The target was the HSR domain of interferon-induced protein 75 from Mus caroli.

Target sequence: MFTLTKALEKALLQHFIYMKVNIAYAINKSFPFFETLRDNSFITERMYKESLEACQNLVPLSKVVHNILTSLEQTFQPSVLLTLFSQVNLREYPSLVAIFRSFRNVGY

Starting antibody Fv, numbered sequentially along each chain: VH: EVQLVQSGAEVKKPGSSVKVSCKASGYTFTDSEIHWVRQAPGQGLEWIGEIDPEDDSTNYNQKFKDRATLTVDKSTSTAYMELSSLRSEDTAVYYCARDDILGDSYFTADIWGQGTLVTVSS VL: DIQMTQSPSSVSASVGDRVTITCKASQGILIYLAWYQQKPGKSPKLLIYAAGNLYSGVPSRFSDSGSGTDFTLTISSLQPEDFATYFCQQNFRIPWTFGGGTKVEIK

This is the structural model for those sequences.
């Protein structure tokens, strides 16, 4: 029997994929986006260091972020949304607020 | 000081409509959503809907979708909730509440109006 | 809609007692749970938001625990001013839904 929790997880993933570019453009500075993901074990120390190095080598930040979001998509856990839309991230990246609100309506 | 001040109590007949006002002060009105919640006497809380004053977008509880209308007037920093086709079961205290998106409460309703009693009786 | 089941419906306790109120969601809501206090004739007041975060000005005797579906509000040492009804609320998804309330009576 299909559960409502499974259906919601699928809908959240589909919406996350849909919003990846919007999220990437909302991340307009590196700190604390990468640090909150690393500290909560959503990205490895290697991924963290490679992302910071890419930024230091002048890869556009939105591209580096989009690459991270693509990795999160492949291992998607709904709990990543807690980190991505944490209070600190919403304060530091106000453009995330509208994106976060769009997740509340998924499947309604 | 952040405040939501609501209009006064109303007595209405079945089949009529009521419009409750909620005047915001002490913050930038368009930075927060306004939610409407009601509480029947001795009962729990029931969400009616939300409105974003920035773009007038709304979401309604499906129970009220056909009878409730949420609007704002940005020039007066005032939100309105209109409920039509009133029934005795609509007798309740109606609250407005703001959603503190970037503040201390992480998009949770932190400031509530004082409530407006709407009594529906023949 | 997400159903919020709150228990007990009432509790009678003495000043200084530890009071525990539980709230269960019909499906997962991650940490998007708030607790409110409401006194007779007054509007609700926010105590705790996003499961575990104490609202500004709320005494430290209030805390919560839980995630997912099962949440608990604790008042570590009940004070006379804590006589009130307490509600949980999920803001994970619309429509917002509330628990039925727990009336705390001080003996």

Every effect reported here reflects a model's rating of a predicted interface, so structures and outcomes alike were computed rather than measured.

Round 1 tried VH E33→F + VL R93→I. The glutamate had formed salt bridges with target R101 and R104, while the arginine had touched target L8 and hydrogen-bonded to the V106 backbone. The pair was predicted to be neutral and was dropped. VH F33 lay against target R101, and VL I93 against R104. A new salt bridge from VH E50 to target R101 may have offset those lost.

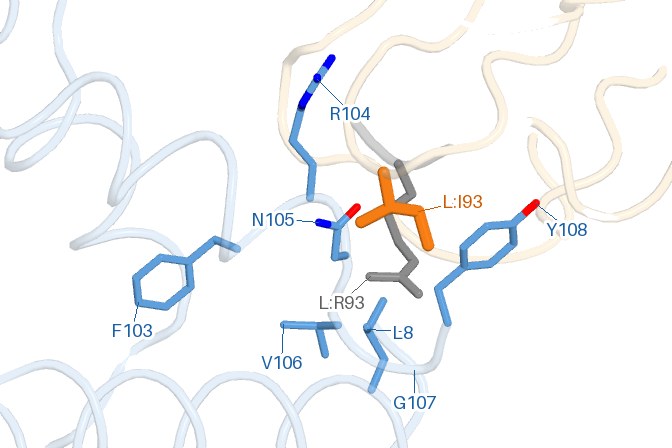
VL R93→I near target L8, R104 and V106, with the old side chain gray, the new one orange and target residues blue. Each close-up shows one of several predicted models, with close polar atoms joined by dashes; only those that persist from model to model count as bonds in the text.

Round 2 made VL R93→I alone, again replacing the partner of target L8 and V106. Predicted affinity held level, and the parent stayed. Isoleucine touched target L8, R104 and V106, apparently an even trade of hydrogen bonding for packing.

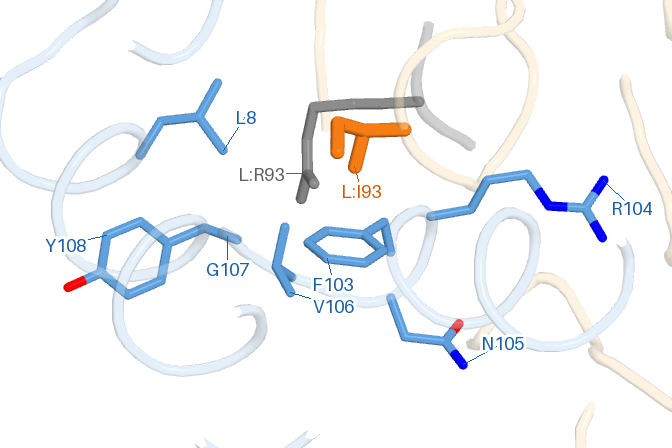
VL R93→I beside target L8 and F103 to Y108.

In round 3, VL I31→Y replaced a residue resting on target L82. The variant underperformed badly in silico and was discarded. The model could not place it reliably, perhaps because the aromatic ring was too bulky for this site.

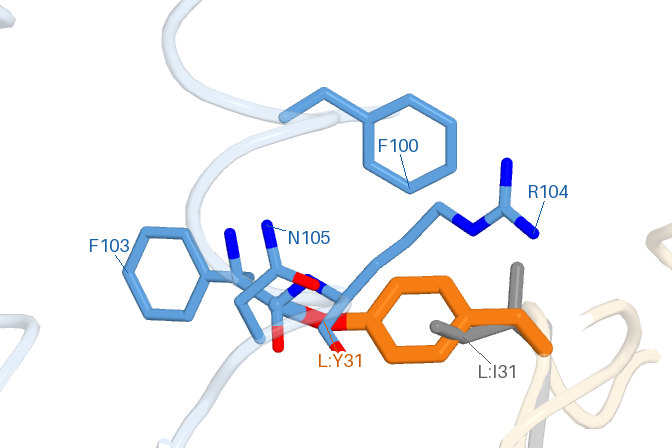
VL I31→Y near target F100, F103, R104 and N105, with the old binder overlaid on the new pose.

Round 4 combined VH E33→Y + VL I94→L, replacing the acid paired with target R101 and R104 and an isoleucine touching target Y108. Predicted affinity fell sharply, so the parent was retained. No dependable structure emerged to show which replacement was responsible.

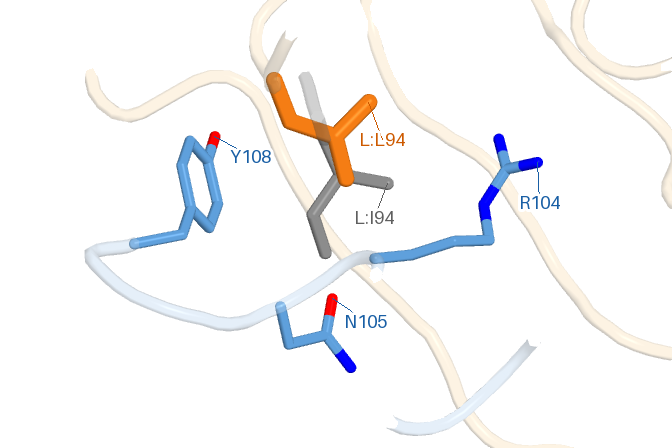
VL I94→L with target R104, N105 and Y108.

Round 5 introduced VL N91→Y + F92→W. The asparagine had lacked a stable contact, and the phenylalanine had touched target L8. This was computed to be strongly unfavorable and was set aside. The binding geometry became uncertain; two enlarged neighbors may have crowded CDR-L3.

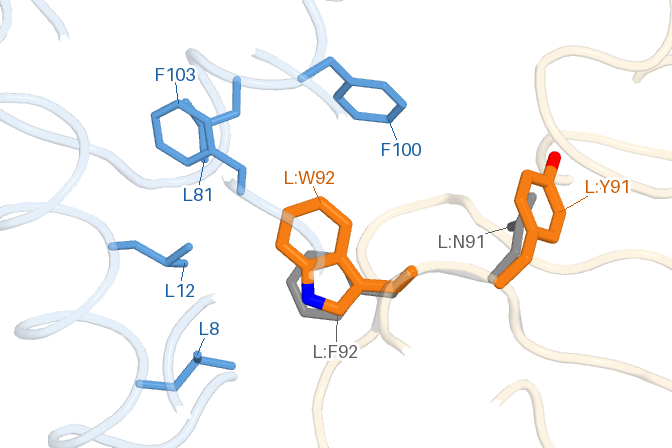
VL N91→Y + F92→W with target L8, L12, L81, F100 and F103.

Round 6 paired VL R93→I + I94→L, at positions that had contacted target L8, V106 and Y108. The variant outperformed the parent in silico and replaced it. Both new residues packed against target R104, VL I93 kept the L8 contact, and VL L94 made a main-chain hydrogen bond with R104. Since R93→I alone had been neutral, the leucine probably helped, at least beside I93. Its poor showing in round 4 may therefore have reflected VH Y33 or the retained VL R93.

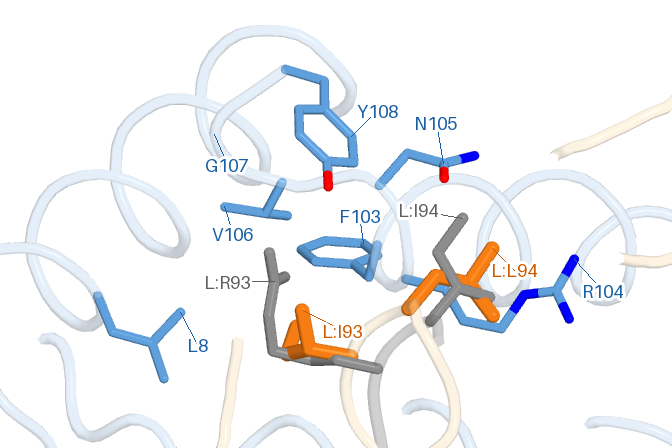
VL R93→I + I94→L near target L8, R104 and Y108.

Round 7 made VH F107→L in CDR-H3, where the ring had lain against target L90, F100 and R101. Predicted affinity rose, and the replacement was kept. Leucine contacted target F100, R101 and now R104. A smaller, more flexible hydrophobic group plausibly fitted better beside the arginines' hydrocarbon stems.

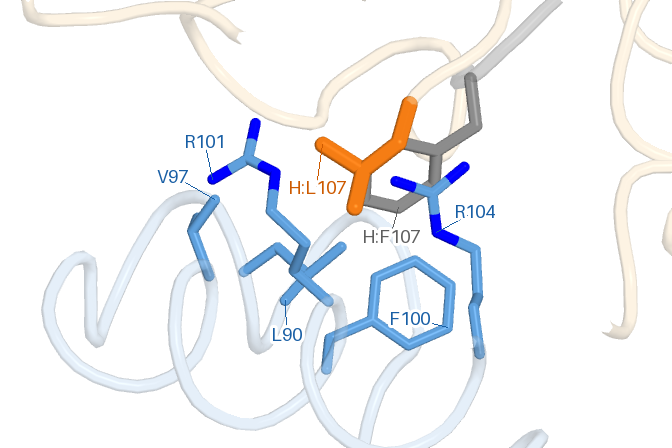
VH F107→L among target L90, V97, F100, R101 and R104.

Round 8 tested VH E33→F + VH D99→E + VL W96→F. In the parent, VH E33 had paired with target R101 and VH D99 with both R101 and R104, while VL W96 had only grazed R104. The set was predicted to be beneficial and was carried forward. VH F33 lay on target R101, which gained VH E50 as a partner; target R104 met the charge of VH E99 and the ring of VL F96. Giving each arginine both an acid and an aromatic neighbor may have helped, though no replacement was isolated.

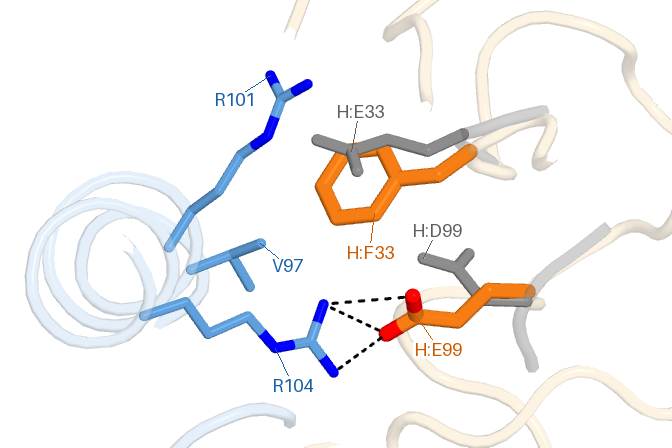
VH E33→F + D99→E near target V97, R101 and R104, with the old binder overlaid on the new pose.

Round 9 brought VH I51→Y + VH D52→Y + VL P95→W. The isoleucine had brushed target R101, the aspartate had formed a salt bridge with it, and the proline had touched target Y108. By the model, this variant was far less likely to bind, and it was dropped. VH Y52 met target V97 and R101, VL W95 kept Y108, and VH Y51 found no lasting partner. The binder shifted, and VH L107 lost target L90 and F100, suggesting that the added bulk had disturbed the fit.

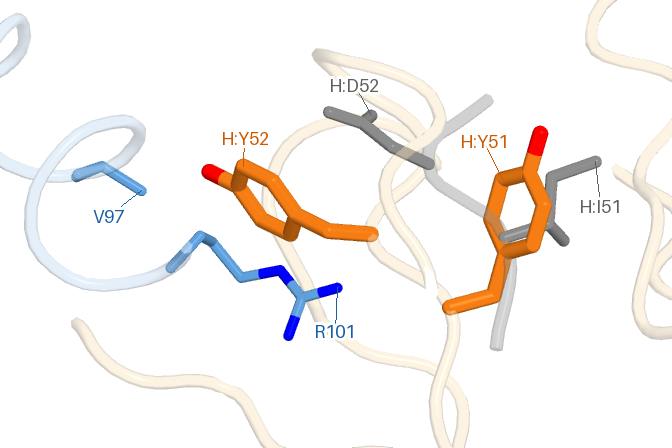
VH I51→Y + D52→Y with target V97 and R101.

Round 10 made VH Y106→L + VL I31→T. The tyrosine had touched target S86 and Q87 and hydrogen-bonded to the F85 backbone; the isoleucine had rested on target L82. Predicted affinity rose slightly, giving a new parent. VH L106 still touched target Q87, VL T31 only skimmed L82, and VH L107 gained V97. These mostly lighter contacts did not clearly explain the gain.

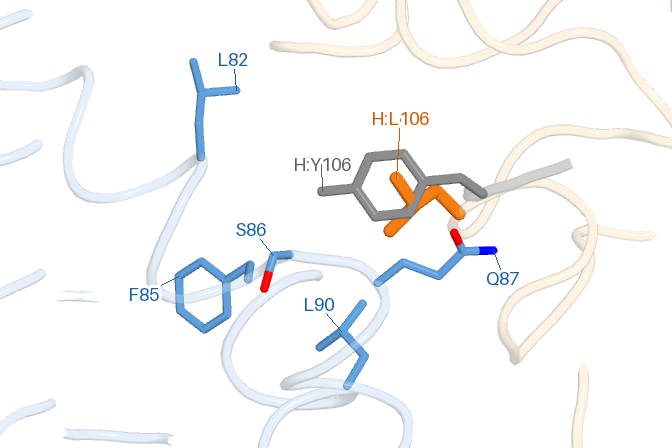
VH Y106→L near target F85, S86, Q87 and L90.

In round 11, VL I29→V shortened a residue with no persistent target contact. The change was predicted to be neutral and was not kept. Valine made no such contact either, which probably explained the result.

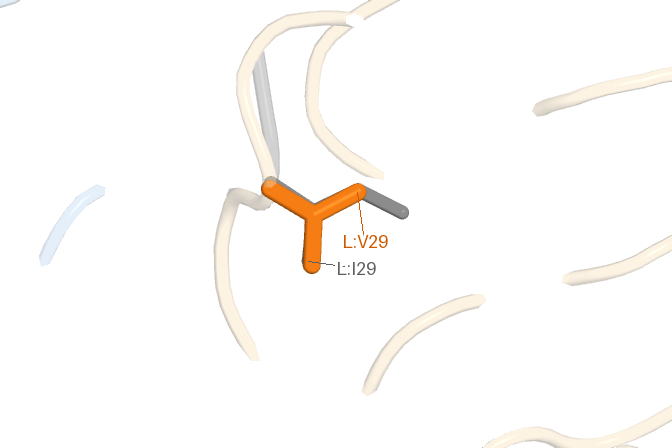
VL I29→V, with no target residue close enough to draw.

Round 12 combined VH A109→I + VL I29→V + VL N91→D. Only the asparagine had reached the target, brushing R104. The combination was computed to be slightly favorable and became the parent. VL D91 formed a salt bridge and a backbone hydrogen bond with target R104, while the other two still lacked stable contacts. The added charge was a plausible cause, but an indirect effect of VH I109 could not be excluded.

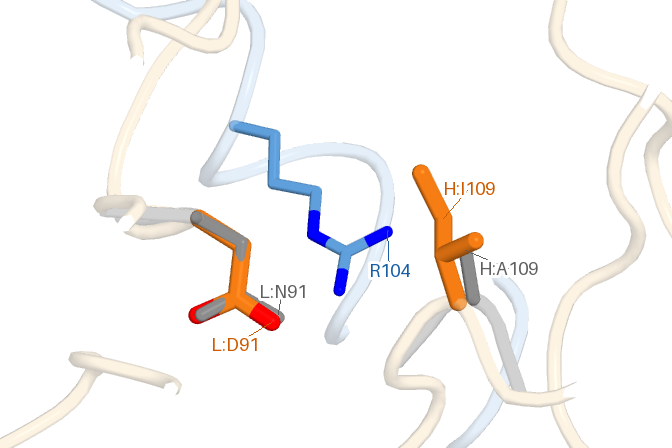
VL N91→D + VH A109→I with target R104.

Round 13 tried VH L106→I, where leucine had lain on target S86 and Q87. The variant matched the parent in silico, so leucine stayed. Isoleucine touched target Q87 and R91, and new contacts elsewhere may have balanced the loss of the VL D91 salt bridge.

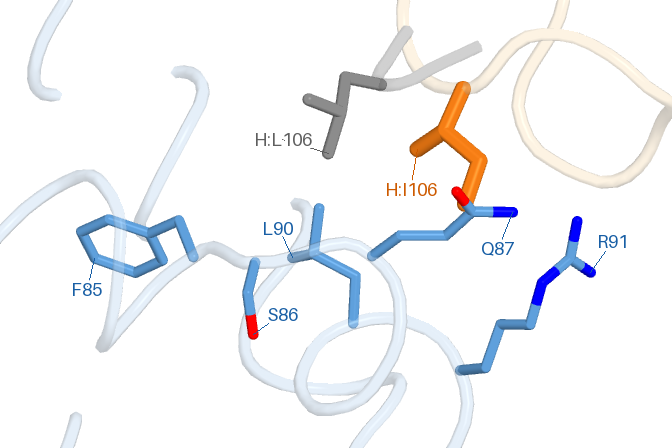
VH L106→I near target S86, Q87, L90 and R91.

Round 14 made VH D104→H + VL L30→Y + VL I93→W. The aspartate had made a backbone hydrogen bond with target Q87, the leucine had touched target P78 and L82, and the isoleucine target L8 and R104. The set was predicted to be severely deleterious and was rejected. VL Y30 met target F2 and L82, and VL W93 kept L8 and R104, but the binder moved and VH G103, H104 and L106 all lost target Q87. Larger VL side chains may have dislodged CDR-H3, although the histidine could also have contributed.

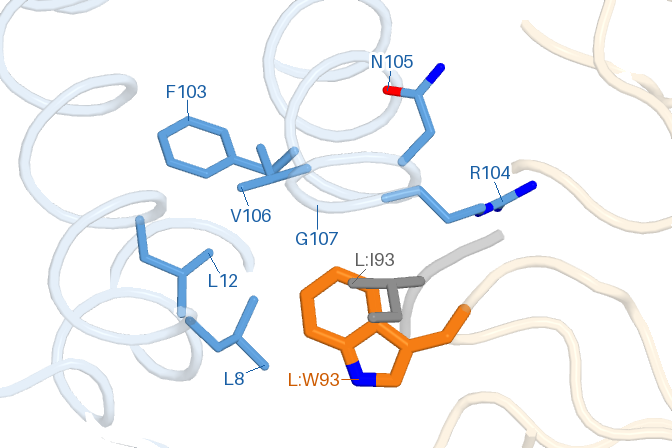
VL I93→W near target L8, L12, F103 and R104.

The best design came from round 12 and far outperformed the starting antibody in silico. It carried VH E33→F + D99→E + Y106→L + F107→L + A109→I and VL I29→V + I31→T + N91→D + R93→I + I94→L + W96→F.

Final sequence: VH: EVQLVQSGAEVKKPGSSVKVSCKASGYTFTDSFIHWVRQAPGQGLEWIGEIDPEDDSTNYNQKFKDRATLTVDKSTSTAYMELSSLRSEDTAVYYCAREDILGDSLLTIDIWGQGTLVTVSS VL: DIQMTQSPSSVSASVGDRVTITCKASQGVLTYLAWYQQKPGKSPKLLIYAAGNLYSGVPSRFSDSGSGTDFTLTISSLQPEDFATYFCQQDFILPFTFGGGTKVEIK

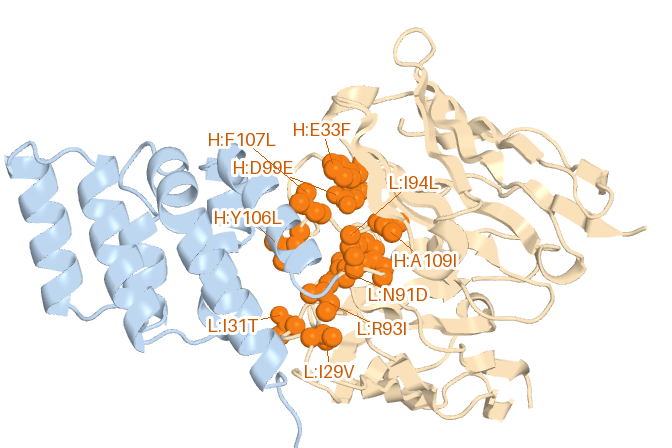
The final complex, with the target pale blue, the binder pale orange and side chains that differ from the start as orange spheres.

Overall, the predictions favored surrounding target R101 and R104 with acids at VH 99 and VL 91, phenylalanines at VH 33 and VL 96, and aliphatic side chains at VL 93 and 94. They preferred leucine at VH 107, against target V97 and F100; this and leucine at VL 94 had the most direct support. Around that center, the favored design kept CDR-H3 on target Q87, CDR-L1 on L82 and VL P95 on Y108. The main thing to avoid was added aromatic bulk: every large predicted loss involved a new tyrosine, either alone at VL 31 or in combinations placing tyrosine or tryptophan at VH 33, 51 or 52 or VL 30, 91, 92, 93 or 95.